Design review of a minibinder against glutathione peroxidase

The target is glutathione peroxidase, with this sequence: MAIHEHDCRTHRGEPFNLQALKGQVLLIVNVASRCGYTPQLRELERLYGRYRDRGFTVLAFPCNQFARQAPESALDFCAMSSSQYGVTFPIMQKVKVNGSQAHPLFKELKQHAPGVLGTTLIKWNFTKFLVGRDGRVIRRFAPGEGRDVLALALEEALDET

The starting design is a 94-residue minibinder: DKELNVDDNDPAAHRRMLARFFQYLAEYSEHLDQPELIDELEDDLAFIRRNFAIFIRRARRNGMLGDDEIRRALRRFNRITDYMARHLRRLRAQ

The two are predicted to dock like this:
Amino acid sequence: MAIHEHDCRTHRGEPFNLQALKGQVLLIVNVASRCGYTPQLRELERLYGRYRDRGFTVLAFPCNQFARQAPESALDFCAMSSSQYGVTFPIMQKVKVNGSQAHPLFKELKQHAPGVLGTTLIKWNFTKFLVGRDGRVIRRFAPGEGRDVLALALEEALDET
Amino acid sequence: DKELNVDDNDPAAHRRMLARFFQYLAEYSEHLDQPELIDELEDDLAFIRRNFAIFIRRARRNGMLGDDEIRRALRRFNRITDYMARHLRRLRAQ
Repeated sequence: MAIHEHDCRTHRGEPFNLQALKGQVLLIVNVASRCGYTPQLRELERLYGRYRDRGFTVLAFPCNQFARQAPESALDFCAMSSSQYGVTFPIMQKVKVNGSQAHPLFKELKQHAPGVLGTTLIKWNFTKFLVGRDGRVIRRFAPGEGRDVLALALEEALDET
Repeated sequence: DKELNVDDNDPAAHRRMLARFFQYLAEYSEHLDQPELIDELEDDLAFIRRNFAIFIRRARRNGMLGDDEIRRALRRFNRITDYMARHLRRLRAQ
């Protein structure tokens, strides 16, 4: 299934038009507010600012499945991310990413971009999925993978037509 | 399909891949107390066991890991994954 066909909502619960993002490279990330990796929100904002004019968007989904490190509402997460990290990319609805109740978008992402060892489970906060302009799921990135690896993959995806 | 991308002629790469398997198991263990994930955890455990076996056979065939290294890795891996499988069975029975 094409990733653009999923029903996604903003942090306010309003329908988000994923179809309008066809032709853009997407970085889809499960995020948390109380994690050692939470400062990556600032790094994601820097990527967004650098590449948005070349057709790049970050979609960040708050998720409380990892050590309960995102207990707040998506609305409160959005306010925190803006005020503390200067985030301007979309903050989406709060979701589950593992288990039977996982959001269908994440079920599809996991199937098309399993981890390095072939498993599908998302193992921690700030796992990232790169999606090409045509909706192809390119790969996943673990939270500790280097910024240079992500930036190289992003440049390659942006150069595709 | 195969998910193991390691240079058949690079011993250091093989040792890094071996470390990735054990790092994965450590990260996996943090999810073992979540009953709603049992089916997904069992599927992942089956996949990681299969891929470890493939990795070990290739490493042995290519001479990239020594026999003693392989025996220790298999013993440790099997002990940990057997524990995880038993834990999941207990969790499902609750």

Every structure and binding outcome here is a computed prediction, and nothing has been measured.

If F21W/H31E is made, the binder is predicted to bind worse than the starting design, which stays the current lead. Both positions are on the binder's first helix, where Phe21 rests against target Leu117 and His31 against target Phe66, Leu121 and Lys123. The edited binder has no reliable placement, so its new contacts are unknown. A larger ring may crowd Leu117, or a carboxylate may sit poorly beside Phe66 and Leu121.

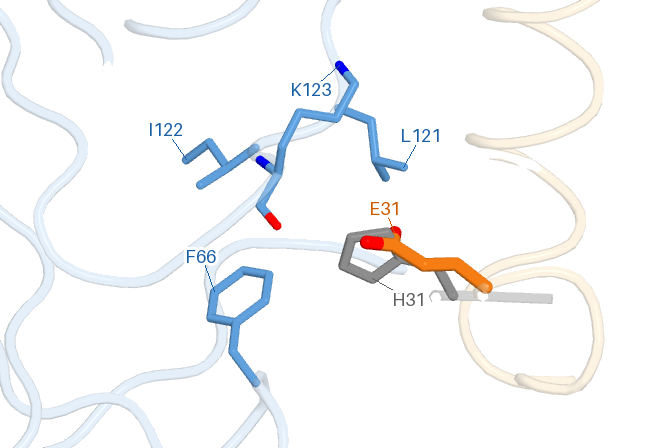
H31E is shown with target Phe66, Leu121, Ile122 and Lys123, with the old side chain gray, the new one orange and target residues blue. Each close-up shows one of several predicted models, with close polar atoms joined by dashes; the text goes by what most predictions agree on, which may be fewer bonds.

The R20L/L37Q design is expected to bind more loosely than the current lead and is dropped. Binder Arg20 only grazes target Val116 and Leu117, while Leu37, on the binder's second helix, lies against target Asn98. No dependable complex emerges after the edits. Losing the leucine's packing is a possible cause, but it cannot be separated from losing the arginine.

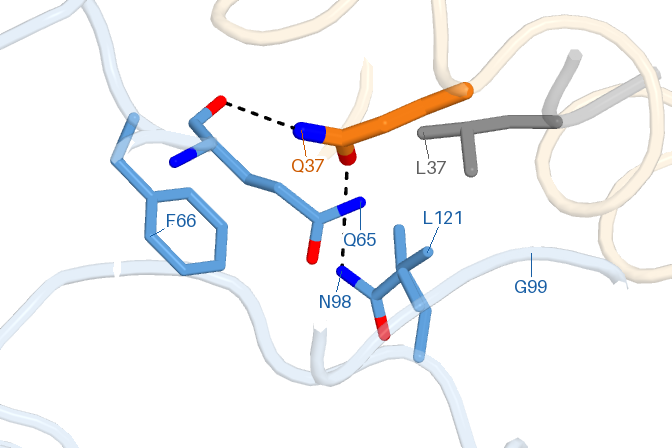
L37Q is shown with target Gln65, Asn98 and Leu121.

Y24F/E36Q seems to hurt predicted binding and is not kept. Binder Tyr24 contacts target Leu117, Thr119 and Lys123, and binder Glu36 skims target Gly99 and Ser100. The edits remove a hydroxyl and a negative charge while largely preserving shape, yet the binder's position becomes uncertain. The contacts do not show which loss matters.

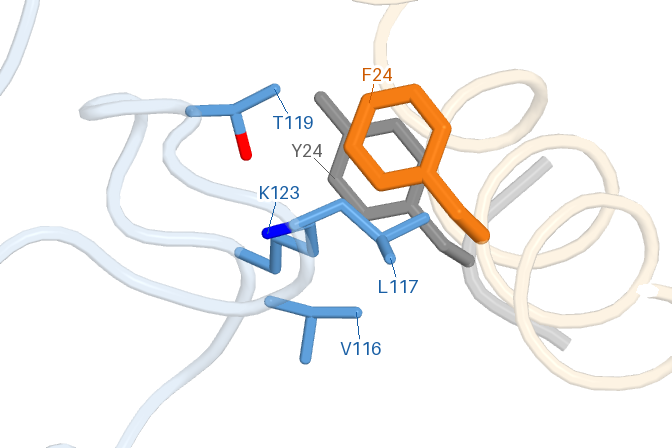
Y24F is shown with target Val116, Leu117, Thr119 and Lys123.

For L4F/E40T, the predicted call is reduced binding, so the current lead stands. Leu4, in the binder's opening loop, has no consistent target contact. Binder Glu40 forms a salt bridge with target Lys110, hydrogen bonds to the backbone of target Gly99 and leans on target Leu121. Threonine is short and uncharged and probably cannot do the same work, although the new complex is too uncertain to confirm this.

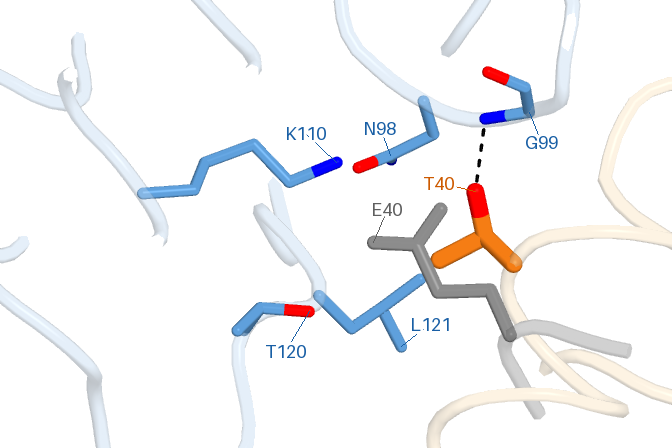
E40T is shown with target Gly99, Lys110 and Leu121.

With E3Y/N51R, predicted binding improves, and this design becomes the current lead. Tyr3 in the binder's opening loop covers target Leu117 and Gly118, as the glutamate does. Arg51 on its second helix keeps the asparagine's hydrogen bond to the Leu117 backbone. Elsewhere, binder Tyr24 gains contact with target Val116 and binder Phe47 with target Thr119, while binder Asp44 loses a hydrogen bond to target Thr120. An aromatic ring plausibly suits the nonpolar Leu117 better than a carboxylate, but neither edit can take the credit alone.

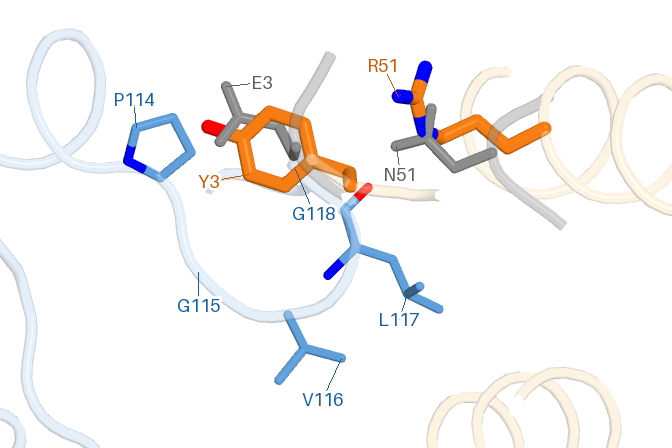
E3Y/N51R is shown with the target loop from Pro114 to Gly118.

In the modelled complex, R20M/L37H is an affinity-reducing change and is set aside. Binder Arg20 has only a glancing contact with target Leu117, and binder Leu37 still meets target Asn98. The new side chains cannot be placed with confidence. As with R20L/L37Q, the design loses a positive charge and makes position 37 more polar, so either could be responsible.

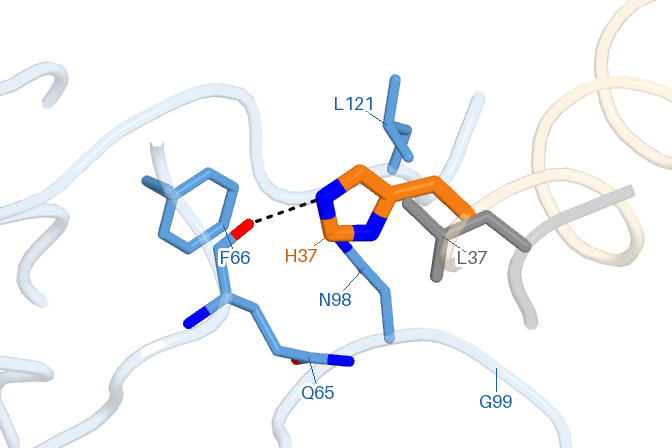
L37H is shown with target Gln65, Asn98 and Leu121.

If F21M/Q34L is made, the binder is predicted to bind far worse, and the current lead is retained. Binder Phe21 sits against target Leu117, while Gln34, in the loop between the binder's first two helices, just reaches target Gln65. The edited design finds no convincing bound arrangement. Flexible methionine may support Leu117 less well than a flat ring, and leucine may be ill-suited to a loop beside a polar residue.

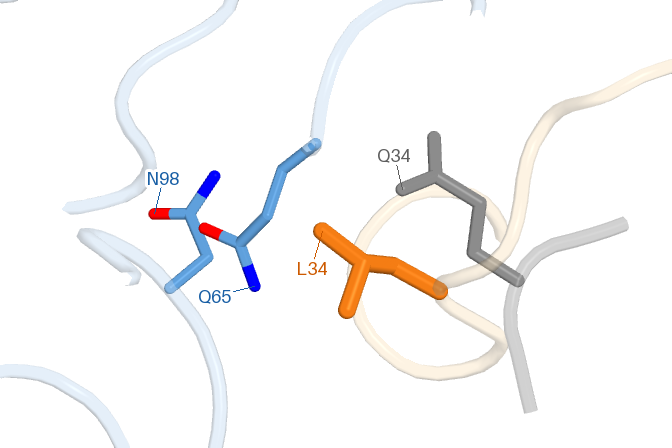
Q34L is shown with target Gln65 and Asn98.

The Y24A/F47A design is expected to bind far more tightly and becomes the current lead. Before the edits, binder Tyr24 contacts target Val116, Thr119 and Lys123, and binder Phe47 contacts target Gly118 and Thr119. Afterwards, Ala24 only brushes the target at Val116 and Leu117, and Ala47 at Leu117 and Gly118. Meanwhile, binder Asp44 regains its hydrogen bond to target Thr120, binder Ile48 shifts from target Leu117 to Thr119, and binder Arg51 settles against Leu117. Removing the rings may let the target loop seat better against the two helices, so a side chain that makes contact is not necessarily helping. The share due to each alanine is unknown.

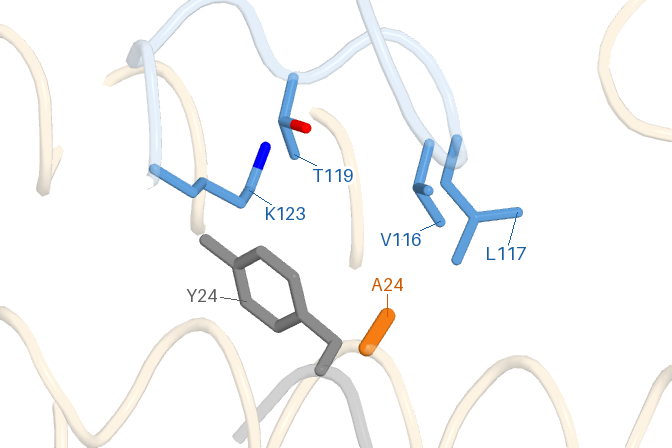
Y24A is shown with target Val116, Leu117, Thr119 and Lys123.

L37Y seems neutral for predicted binding, so the current lead keeps its leucine. Binder Tyr37 preserves the contact with target Asn98, reaches target Leu121 and hydrogen bonds to the backbone of target Gln65. Binder Glu36 also gains a hydrogen bond to Gln65. The position evidently has room for a ring, but the new bonds may do little more than replace bonds to water.

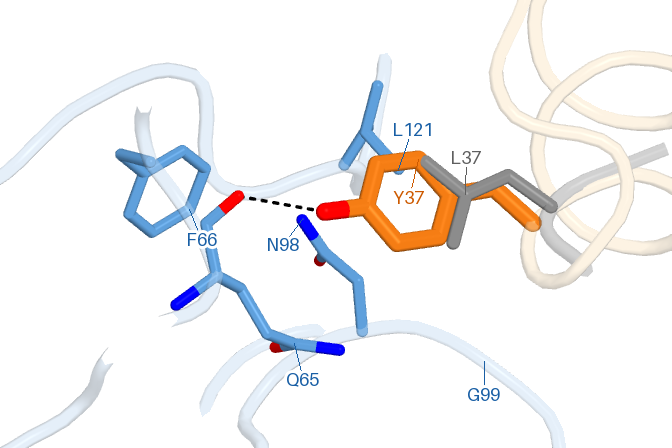
L37Y is shown with target Gln65, Asn98 and Leu121.

For L37F/E40Y, the predicted call is greatly reduced binding, and neither edit is kept. Binder Leu37 meets target Asn98, and binder Glu40 engages target Gly99, Lys110 and Leu121. With both replaced, the binder has no trustworthy position. Because tyrosine is tolerated at 37, suspicion falls mainly on position 40, where a neutral ring cannot supply the salt bridge.

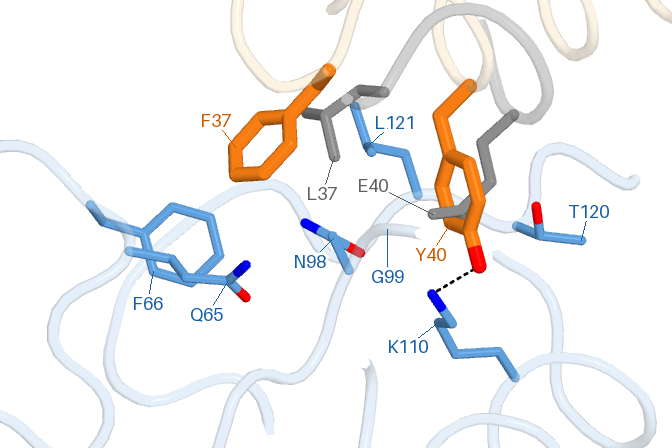
L37F/E40Y is shown with target Asn98, Gly99, Lys110 and Leu121.

With E40R, predicted binding deteriorates sharply relative to the current lead, which stays in place. This edit isolates binder Glu40 and puts a positive charge where a negative one pairs with target Lys110. Arginine is also unable to accept a hydrogen bond from the backbone of target Gly99. The new contacts cannot be read reliably, but a need for the carboxylate would fit the threonine, tyrosine and arginine designs alike.

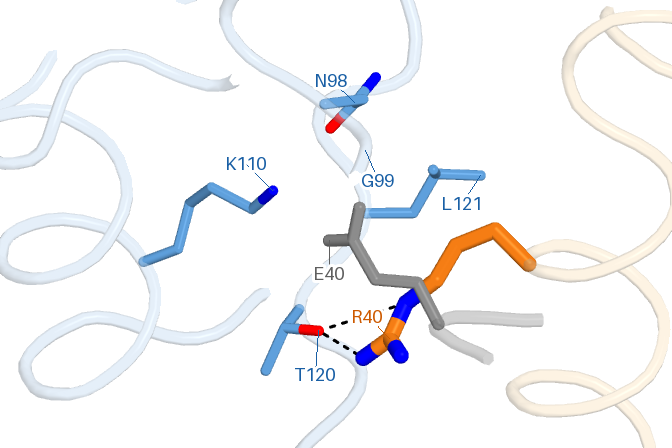
E40R is shown with target Gly99, Lys110 and Leu121.

In the modelled complex, Y3W/F21Y reduces affinity by a large margin and is discarded. Binder Tyr3 lies across target Pro114, Leu117 and Gly118, whereas Trp3 contacts target Val116 and Leu117 and hydrogen bonds to the backbone of target Gly115. Binder Tyr21 keeps the phenylalanine's contact with Leu117, and binder Ala24 now presses there too, but binder Arg51 loses its hydrogen bond to that residue's backbone. The larger ring or the added hydroxyl may nudge the target loop out of its preferred position.

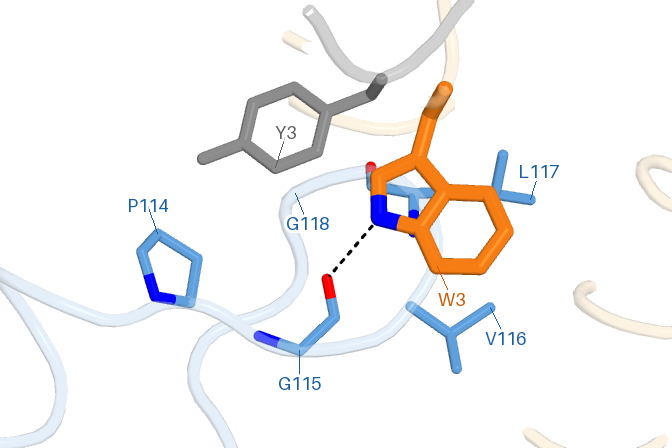
Y3W is shown with the target loop from Pro114 to Gly118.

If Y28L is made, the binder is predicted to bind better, and this design becomes the current lead. Tyr28, on the binder's first helix, makes no lasting contact with the target, and Leu28 touches target Leu121 only lightly. So small a contact does not readily explain the gain. Leucine favors helices and is less bulky, so it may steady this part of the binder or ease its fit.

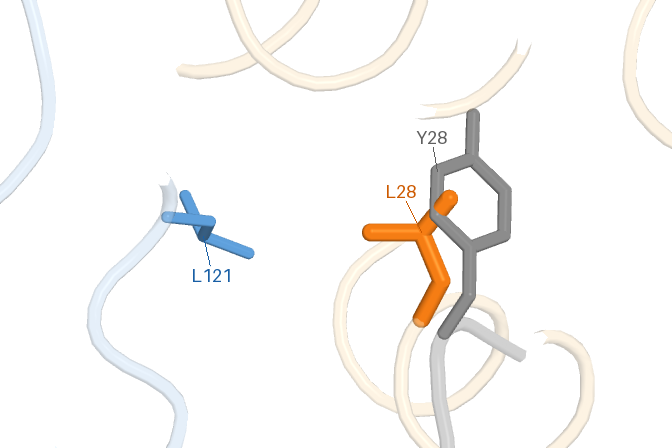
Y28L is shown with target Leu121.

The L28P design is expected to bind far more loosely than the current lead and is dropped. The light contact between binder Leu28 and target Leu121 disappears, although binder Glu27 gains a salt bridge with target Lys123. Proline lacks the backbone NH that a helix uses for hydrogen bonding, so distortion of the first helix probably outweighs the new charge pair.

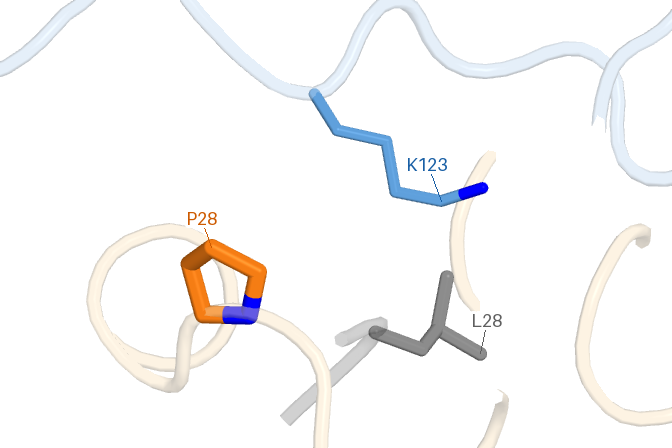
L28P is shown with target Lys123, with the old binder laid onto the new pose.

L4I seems to leave predicted binding about the same and is not carried forward. Binder Leu4 only grazes target Leu117 in the current lead, and Ile4 has no consistent contact. Exchanging similar nonpolar side chains at the margin of the interface presumably puts little at stake.

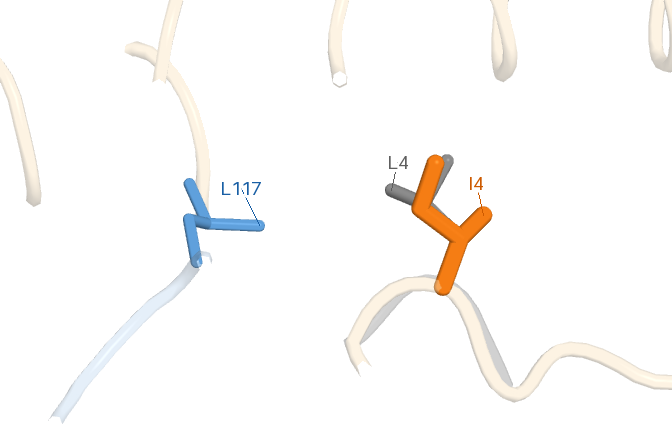
L4I is shown with target Leu117.

For A24I/H31S, the predicted call is reduced binding, so the current lead stands. Binder Ile24 replaces the alanine's faint contacts with packing against target Val116, Thr119 and Lys123, and binder Ile48 regains target Leu117, recalling the arrangement before Y24A/F47A. Binder Ser31 merely skims target Leu121, where histidine spans target Phe66, Leu121 and Lys123. Restored bulk at 24, the missing ring at 31, or both could account for the decline.

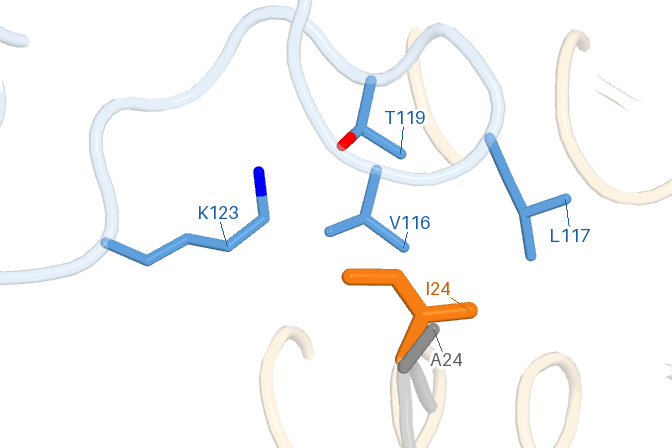
A24I is shown with target Val116, Leu117, Thr119 and Lys123.

With D44S/I48A, predicted binding deteriorates greatly, and both edits are rejected. Asp44, on the binder's second helix, hydrogen bonds to the backbones of target Thr120 and Leu121 and to the Thr120 side chain. Ser44 retains only the contact with target Thr119. Binder Ala48 trades the isoleucine's Thr119 contact for packing and a backbone-to-backbone hydrogen bond with target Leu117. Binder Ala24 also closes on Leu117, and binder Leu28 on target Leu121 and Lys123, but binder Tyr3 loses its Leu117 contact and binder Arg51 its hydrogen bond there. Loss of the aspartate's bonds is a likely cause, though the smaller residue at 48 may contribute.

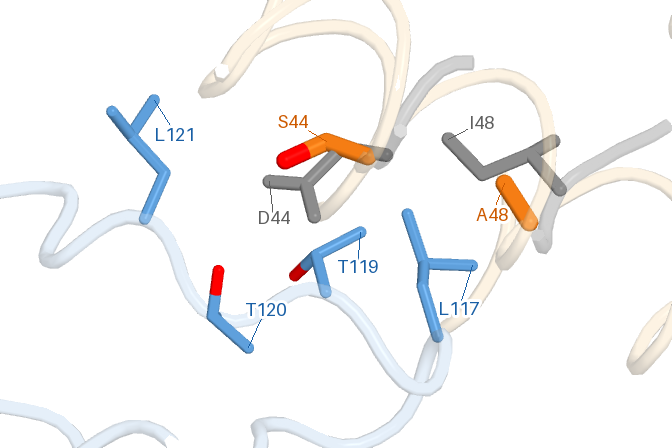
D44S/I48A is shown with target Leu117, Thr119, Thr120 and Leu121.

The best design overall carries E3Y/Y24A/Y28L/F47A/N51R. It is predicted to bind far better than the start, and its interface is modelled with confidence. Its sequence is: DKYLNVDDNDPAAHRRMLARFFQALAELSEHLDQPELIDELEDDLAAIRRRFAIFIRRARRNGMLGDDEIRRALRRFNRITDYMARHLRRLRAQ

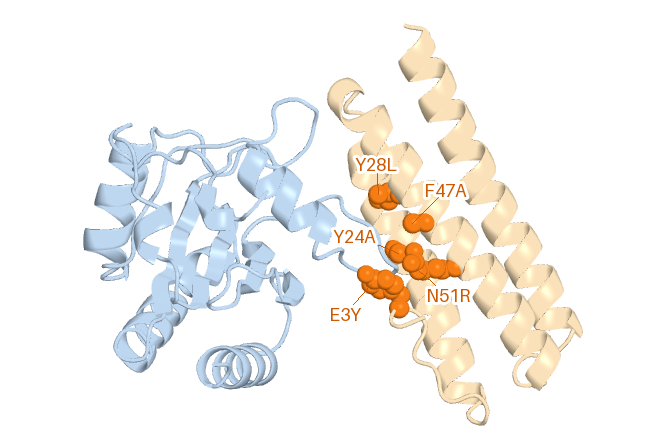
The final complex is shown with the target pale blue, the binder pale orange and the side chains that differ from the start as orange spheres.

The predictions favor a binder that cradles the target loop from Pro114 to Lys123 and anchors it with acidic side chains on the second helix. The clearest case is binder Glu40, which pairs with target Lys110 and the Gly99 backbone, and every design that replaces it fares worse. Binder Asp44, which bonds to target Thr120 and Leu121, also looks worth keeping, though it is tested only together with binder Ile48, which rests on target Thr119.

Around target Leu117, the favored binder residues are aromatic Tyr3 and Phe21, along with Arg51 and its hydrogen bond to the target backbone. Alanines at binder positions 24 and 47 are favored as a pair, apparently because they leave the loop room, and leucine is the best residue tried at 28. Binder His31 supplies a ring against target Phe66, Leu121 and Lys123. Leucine and tyrosine serve about equally at binder position 37, as do leucine and isoleucine at 4. The predictions argue most directly against a positive charge at 40 and proline at 28. On the weaker evidence of paired edits, they also discourage replacing Phe21 or His31, shortening Asp44, and putting bulk back at 24.